Substitutions in a nanobody against a Rhabditida NR LBD protein

The target was an NR LBD domain-containing protein from Rhabditida, possibly a single domain of it: MGREKDVSTRLIRPTIPEFDISRLLLFVERWDPDWEHDASIKIFDEGIAQYMLTDIESHYKYMAALILSKPSLRCRLVDKEPDDILDAEGNRITLVRRFRPAFV

The starting nanobody, numbered sequentially along its chain: QVKLEESGGGSVQTGGSLRLTCAASGRTSRVYTMGWFRQAPGKEREFVSGINLPMGTTGYADSVKGRFTISRDNAKNTVDLQMNSLKPEDTAIYYCAARRKMEIATDPEKYNYWGQGTQVTVSS

Predicted starting complex, target first:
């Protein structure tokens, strides 16, 4: 189990390329207030004041939180950067790598 | 506040199939997990299968993997359990259960709502 941390939603980034709109709307419509503080959203610290989401469920909770204008979330820091994640159907998704220093 | 109604139970021979359905009604907006437990006479209620309704991810007890398939229909608020290759040891009362959390738990004490059960009998 990783540590828990309150993180500004502006510092969290999604790592999957596509979202199922119907599923996203379900997370918004059935938002559980506990998701804001129960550390069920899992992130990896990228070391540049930026955190990547690490699993498919965390992505939907995060995007719903963003739509609902939550300024911060209590998240669980995982120790290992994931290579891939599984979608809801069990297929592997190659993570989107957006990290690039603009001045390097 | 949430009512669960099971249907589809009955008697079959070893090797047969049954399909159980659980319909949820009432205030279902915060029901995130549904699943099936079973209880044979003189035994404790045991986890059979569960499904996370928003994500569609599933869990199965080892004893039923490969034989049972759980599915859901969010529009109808139903969950089905397709039971194939049934064995006499599958004989039990099957209970639908619902949880207000997304994690599929195997501990029946974690479940908030329960149906009344449906009998499944598998004869030799």
């Amino acid at each position: 189990m990783g540590r828990e941390k309150d993180v500004s939603t502006r510092l969290i980034r999604p790592t999957i390329p596509e979202f199922d709109i119907s599923r996203l709307l379900l997370f918004v419509e059935r938002w559980d207030p506990d998701w804001e503080h129960d550390a069920s959203i899992k992130i990896f610290d990228e070391g540049i004041a930026q955190y990547m989401l690490t699993d498919i469920e965390s992505h939907y909770k995060y995007m719903a939180a963003l739509i609902l204008s939550k300024p911060s979330l209590r998240c669980r820091l995982v120790d290992k950067e994931p290579d891939d994640i599984l979608d809801a159907e069990g297929n592997r998704i190659t993570l989107v790598r957006r990290f690039r220093p603009a001045f390097v | 506040q949430v009512k669960l109604e099971e249907s589809g139970g009955g008697s079959v021979q070893t090797g047969g199939s049954l399909r159980l359905t659980c319909a949820a009604s009432g205030r279902t907006s915060r029901v995130y997990t549904m699943g099936w437990f079973r209880q044979a006479p003189g035994k404790e209620r045991e986890f059979v299968s569960g499904i996370n309704l928003p994500m569609g991810t599933t869990g199965y007890a080892d004893s039923v993997k490969g034989r049972f398939t759980i599915s859901r229909d969010n529009a109808k608020n139903t969950v089905d359990l397709q039971m194939n290759s049934l064995k006499p040891e599958d004989t039990a009362i099957y209970y639908c259960a619902a949880r207000r959390k997304m994690e599929i738990a195997t501990d029946p004490e974690k479940y908030n709502y329960w149906g009344q059960g449906t009998q499944v009998t598998v004869s030799s």

Every structure and binding effect described here was predicted by computation, not measured.

The first variant put phenylalanine in place of the binder's Tyr32 (CDR1) and serine in place of Lys101 (CDR3). Tyr32 had hydrogen-bonded to the backbone of target Arg30 and rested against target Asp32 and Trp35, while Lys101 only grazed target Asp34. With these substitutions, predicted binding weakened sharply, and no reliable complex emerged. Losing the tyrosine hydroxyl may have mattered, though the serine could share the blame.

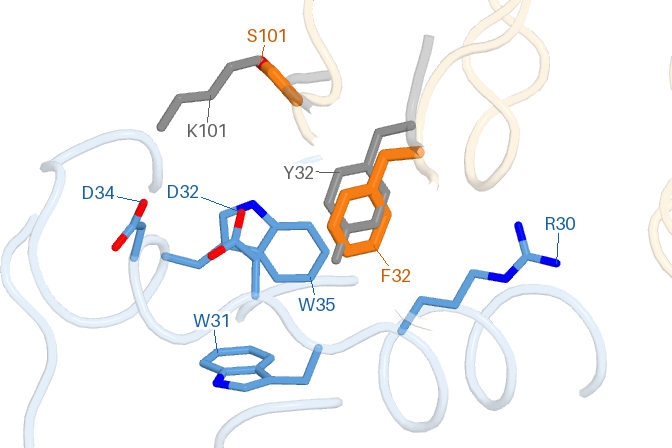
Phenylalanine for Tyr32 and serine for Lys101 near target Arg30, Asp32, Asp34 and Trp35, with old side chains gray, new ones orange and target residues blue. Each close-up shows one of several predicted models, with close polar atoms joined by dashes; some don't hold up in repeat predictions, and the text doesn't count them.

Histidine was then tried alone in place of the same Tyr32. The computed verdict was favorable, and this became the baseline. His32 kept the hydrogen bond and the packing, and also leaned on target Arg30. The backbones of binder Thr28 and Val31 gained hydrogen bonds to that arginine, while binder Arg72 no longer sat close to the like-charged target Arg23. A smaller polar ring probably let CDR1 settle closer.

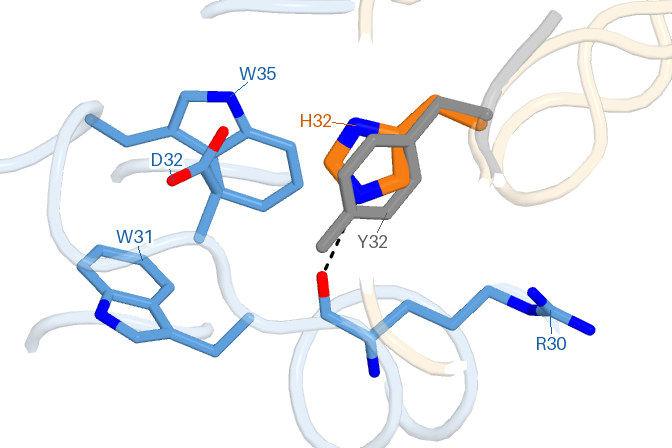
Histidine for Tyr32, with target Arg30, Trp31, Asp32 and Trp35.

In CDR2, leucine went in place of Pro54 and tyrosine in place of Met55. The proline had lain against target Phe27, and the methionine among target Arg23, Phe27, Ile56, Glu57, Tyr60 and Ala88. The binder was predicted to hold less tightly. Leu54 added target Leu26 and Arg30, but Tyr55, despite a hydrogen bond to the backbone of target Glu57, lost Ile56 and Tyr60. A flexible methionine may fit this largely hydrophobic patch better than a rigid ring.

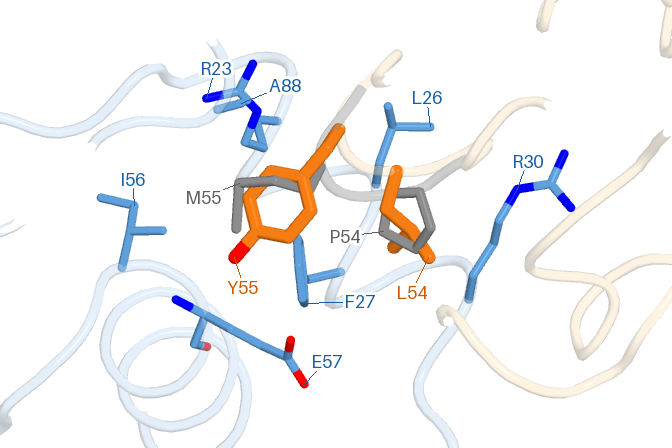
Leucine for Pro54 and tyrosine for Met55, with target Arg23, Leu26, Phe27, Arg30, Ile56, Glu57 and Ala88.

Another variant had aspartate in place of the binder's Ser29 (CDR1) and asparagine in place of Met102 (CDR3). The serine had only brushed target Glu29 and Arg30, whereas the methionine sat against target Phe27, Trp35 and Glu57. Modelled binding fell steeply, leaving no trustworthy arrangement to inspect. A short polar amide is probably a poor partner for aromatic rings, and an acid near target Glu29 may have added repulsion.

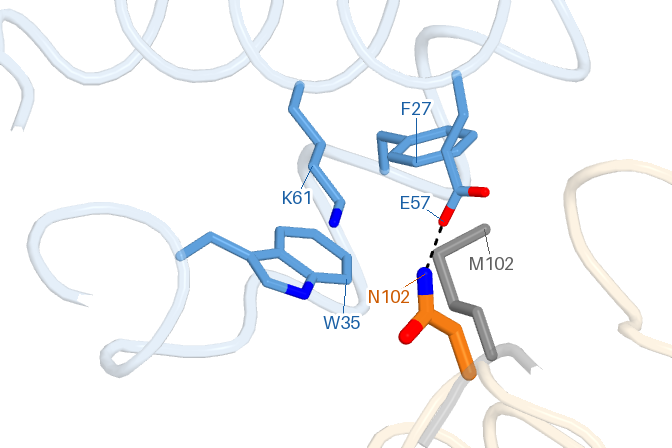
Asparagine for Met102, with target Phe27, Trp35, Glu57 and Lys61.

Next came tyrosine in place of the binder's Val31, whose backbone bonded to target Arg30, and valine in place of the widely connected Met55. The computed call was strongly unfavorable, again without a dependable complex. Valine is hydrophobic but short and branched, so it may have lacked methionine's reach. The bulky Tyr31 could equally have crowded CDR1.

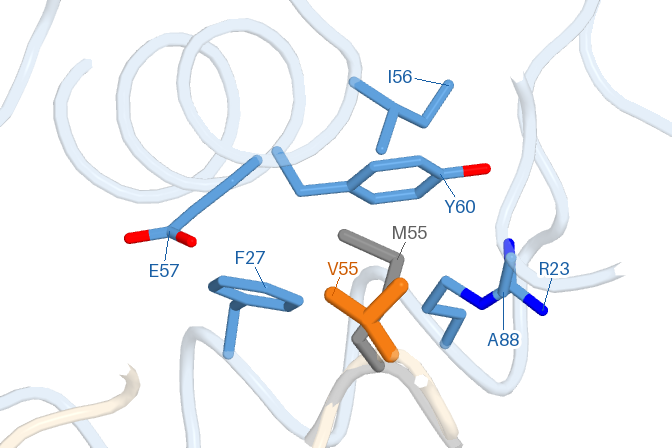
Valine for Met55, with target Arg23, Phe27, Ile56, Glu57, Tyr60 and Ala88.

Arginine was tested in place of the binder's Thr57, a CDR2 residue resting on target Ala88. The binder was expected to hold about as tightly as before, and the baseline stayed. Arg57 only skimmed target Glu57, so the opposite charges apparently gained little from each other here.

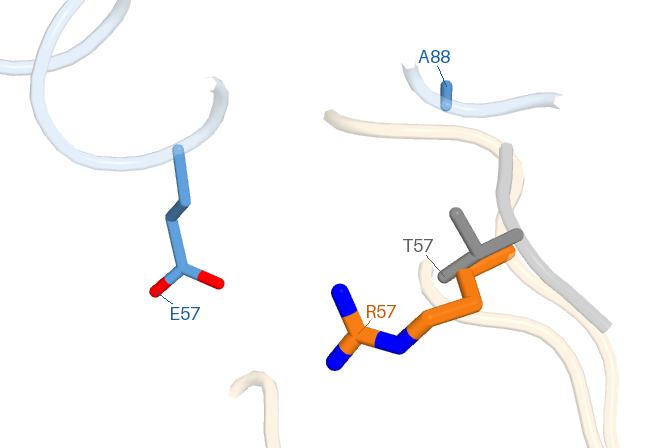
Arginine for Thr57, with target Glu57 and Ala88.

The following variant placed serine at the binder's Thr28 and tyrosine at Pro54. The threonine's backbone had bonded to target Arg30, and the proline touched target Phe27. Predicted binding strengthened, and both substitutions entered the baseline. Tyr54 spread across target Leu26, Phe27, Arg30 and Trp35 and hydrogen-bonded to the backbone of that arginine, while Ser28 made little contact. Binder His32 moved its hydrogen bond to target Asp32, and framework Asn74 gained one to target Arg30 as Val31 lost its own. The tyrosine seemed the likelier contributor, offering a broad ring and a polar tip, but it was not tested alone.

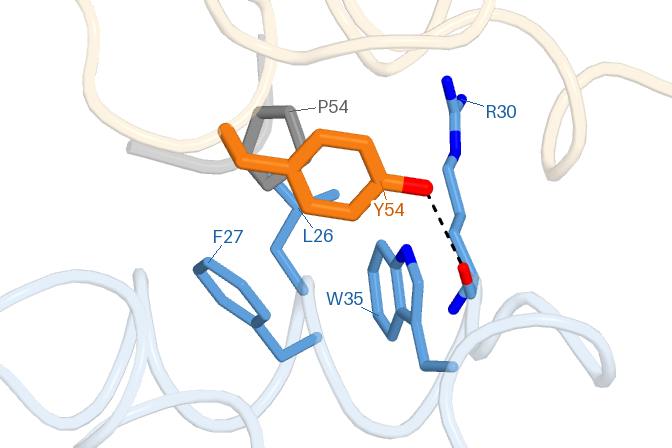
Tyrosine for Pro54, with target Leu26, Phe27, Arg30 and Trp35.

Threonine then went in place of the binder's own Arg30, which had a salt bridge to target Asp34, and tryptophan in place of the new Tyr54. The computed effect was very unfavorable, and the binder could not be placed with confidence. Tryptophan may have been too wide for the tyrosine's niche, and it has no hydroxyl, although the change in CDR1 confounded that reading.

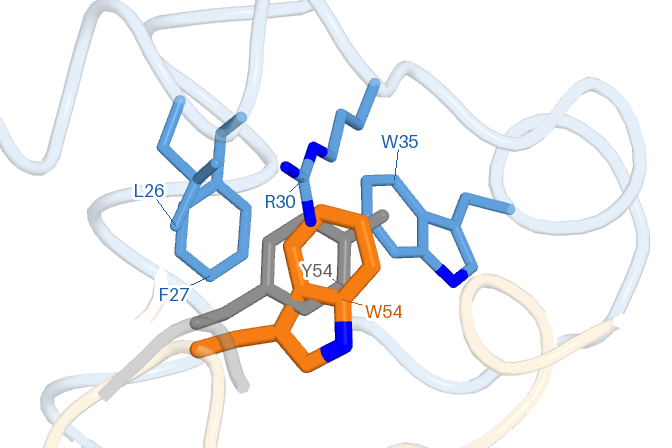
Tryptophan for Tyr54, with target Leu26, Phe27, Arg30 and Trp35.

A single substitution put glutamine in place of the binder's Arg30, the partner of target Asp34. The modelled grip was about the same, so the baseline was kept. Gln30 had no consistent contact with the target, suggesting that the salt bridge was dispensable. That shifted suspicion in the previous variant toward tryptophan, without clearing threonine.

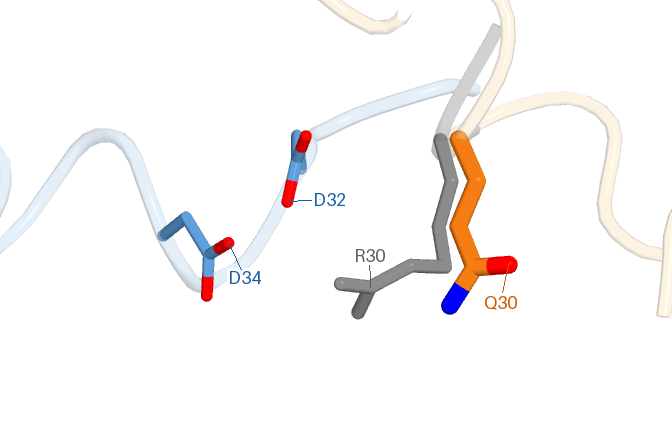
Glutamine for binder Arg30, with target Asp32 and Asp34.

Phenylalanine was tried in place of the binder's His32, which hydrogen-bonded to target Asp32 and lay against it and Trp35. Predicted binding dropped a long way. Phe32 still touched the same residues but could not make the hydrogen bond. With nothing else substituted, this was good evidence that the position wanted a polar group beside the target's carboxylate.

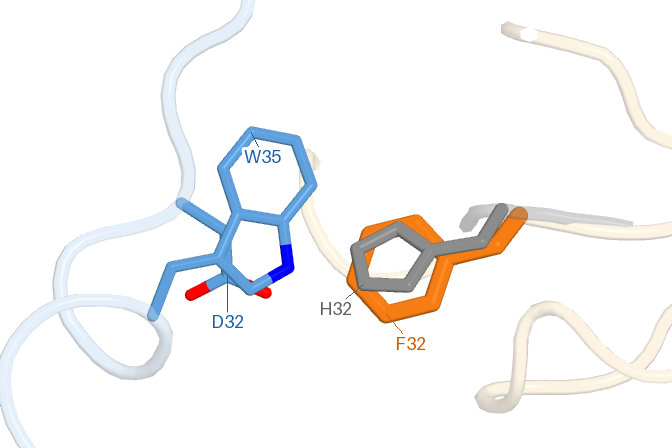
Phenylalanine for His32, with target Asp32 and Trp35.

Valine in place of the binder's Ser28 was paired with aspartate in place of Tyr54. The serine had hardly met target Arg30, while the tyrosine covered it along with target Leu26, Phe27 and Trp35. The computed verdict was heavily unfavorable. Val28 stayed marginal. Asp54 formed a salt bridge with target Arg30 but gave up Leu26 and the backbone hydrogen bond, and framework Asn74 and Asn77 lost their bonds to the arginine. A charge pair apparently could not replace the ring's coverage.

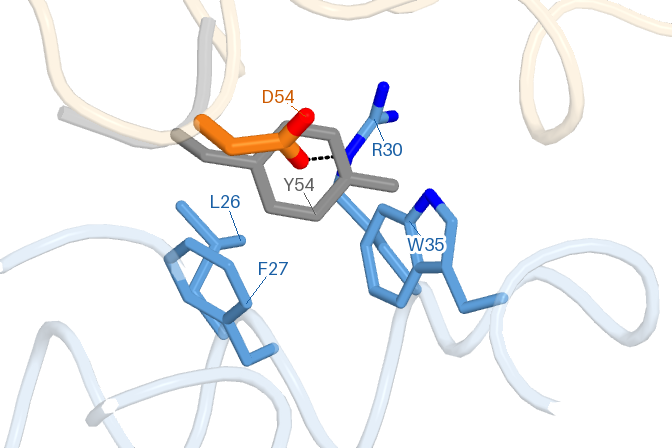
Aspartate for Tyr54, with target Leu26, Phe27, Arg30 and Trp35.

Tyrosine returned in place of the binder's His32, the partner of target Asp32, together with glutamine in place of the broadly packed Tyr54. The binder was predicted to hold far less tightly. Tyr32 bonded to the backbone of target Arg30 instead of to Asp32, Gln54 reached only target Leu26 and Phe27, and both framework asparagines again let go. Each substitution plausibly cost something, since one reversed an earlier gain and the other removed an aromatic surface.

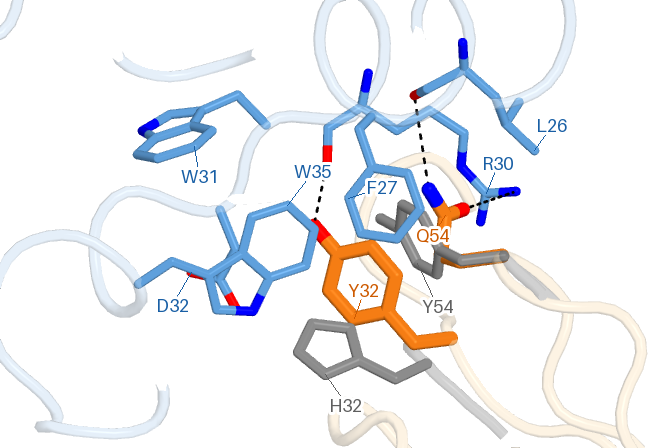
Tyrosine for His32 and glutamine for Tyr54, with target Leu26, Phe27, Arg30, Trp31, Asp32 and Trp35.

Methionine went in place of the binder's Ser28, at the fringe of target Arg30, and arginine in place of Thr57, on target Ala88. Modelled binding strengthened, making this the baseline. Met28 lay against target Arg30, Arg57 lightly touched target Leu86, Asp87 and Ala88, and binder Arg100 in CDR3 gained a salt bridge to target Asp32. Binder Arg72, however, came near target Arg23 again. Since Arg57 had been neutral on an earlier baseline, the methionine's longer reach may have helped, though this variant did not separate them.

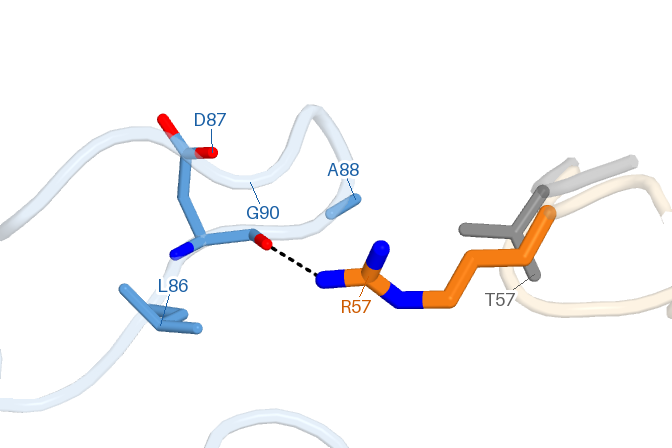
Arginine for Thr57, with target Leu86, Asp87, Ala88 and Gly90.

Asparagine in place of the binder's His32 came with tyrosine in place of Arg57. The histidine had bonded to target Asp32 and packed against it and Trp35, while the arginine sat loosely by target residues 86 to 88. The computed call was unfavorable. Asn32 hydrogen-bonded to target Asp32 and Trp35 but no longer packed against the aspartate, and binder Arg100 lost its bridge there. Tyr57 rested on target Glu57 and Ala88. Hydrogen bonding without a ring may not have been enough at position 32, although the tyrosine could also have been responsible.

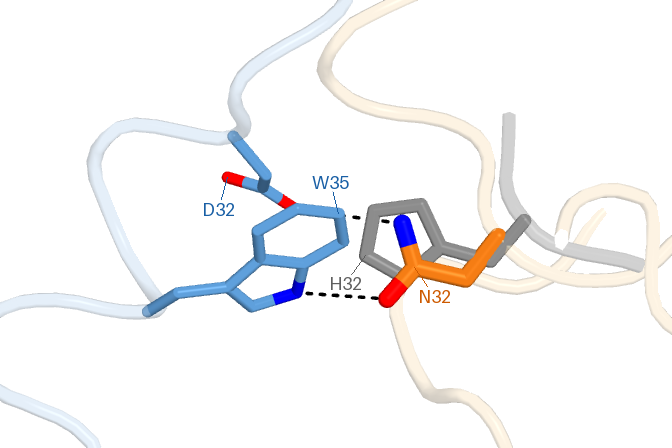
Asparagine for His32, with target Asp32 and Trp35.

Tyrosine was then put in place of the binder's Arg30, by now only grazing target Asp32, and aspartate in place of Asn52, a CDR2 residue with no lasting target contact. The binder was predicted to hold more tightly, and both were carried forward. Neither new residue touched the target more than its predecessor, but binder Arg57 gained a salt bridge to target Glu57. The effect may have been indirect, as the substituted residues' own contacts did not explain it.

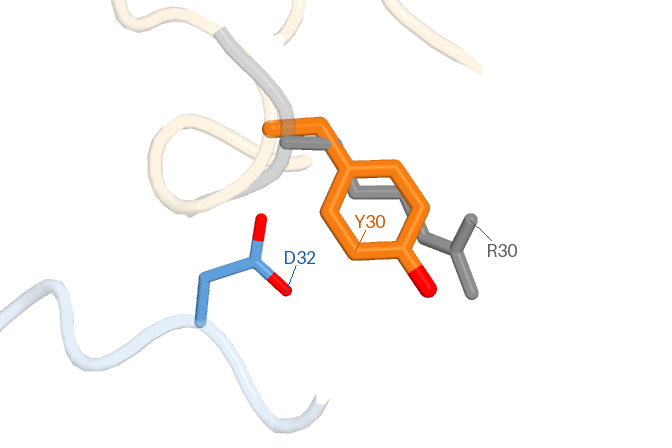
Tyrosine for binder Arg30, with target Asp32.

Isoleucine was tried in place of the binder's Leu53, which just reached target Leu26 from CDR2. Predicted binding was essentially unchanged, and the leucine stayed. Ile53 brushed target Leu26 and Arg30, and binder Met102 picked up target Lys61. Exchanging similar hydrophobic side chains at the rim seemed to matter little.

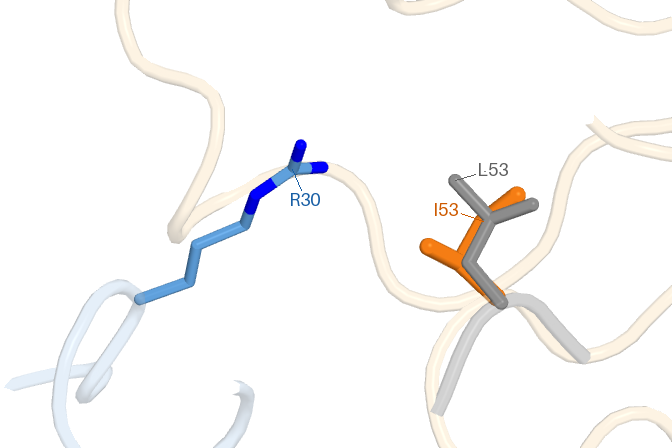
Isoleucine for Leu53, with target Arg30.

The best design overall carried Met28, Tyr30, His32, Asp52, Tyr54 and Arg57. It was predicted to bind far better than the starting nanobody, with a confidently modelled interface.

Its sequence: QVKLEESGGGSVQTGGSLRLTCAASGRMSYVHTMGWFRQAPGKEREFVSGIDLYMGRTGYADSVKGRFTISRDNAKNTVDLQMNSLKPEDTAIYYCAARRKMEIATDPEKYNYWGQGTQVTVSS

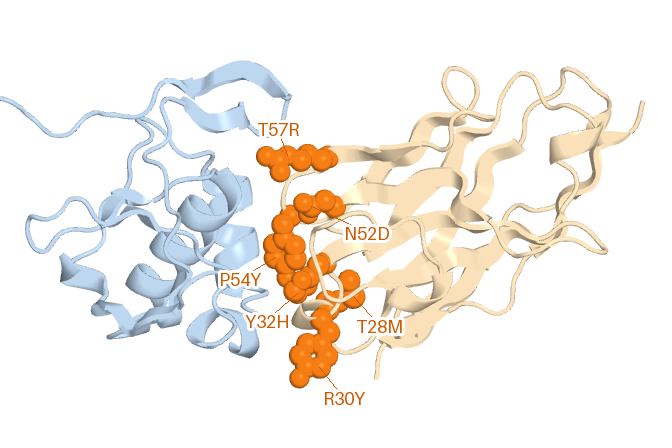
The final complex, with the target pale blue, the binder pale orange and the side chains that differ from the start as orange spheres.

For this target, the predictions favored covering the surface around its Leu26, Phe27, Arg30 and Trp35 with side chains that pack well and place polar groups precisely. Binder position 32 did best with histidine, a small ring able to hydrogen-bond to target Asp32. Position 54 did best with tyrosine, spanning that surface and bonding to the backbone of target Arg30. Long, flexible methionines appeared to suit position 55, against target Phe27, Ile56 and Tyr60, and position 102, against target Phe27 and Trp35. Around this core, binder Met28, Asn74 and Asn77 engaged target Arg30, binder Arg57 paired with target Glu57, and binder Arg100 with target Asp32 and Asp34. Binder positions 30 and 53 tolerated some change.

The clearest thing to avoid was phenylalanine at binder position 32. The predictions also went against tryptophan, aspartate or glutamine at 54, tyrosine or valine at 55, and asparagine at 102, though each came with a second substitution. Throughout, they gave little reason to trade broad packing for a salt bridge.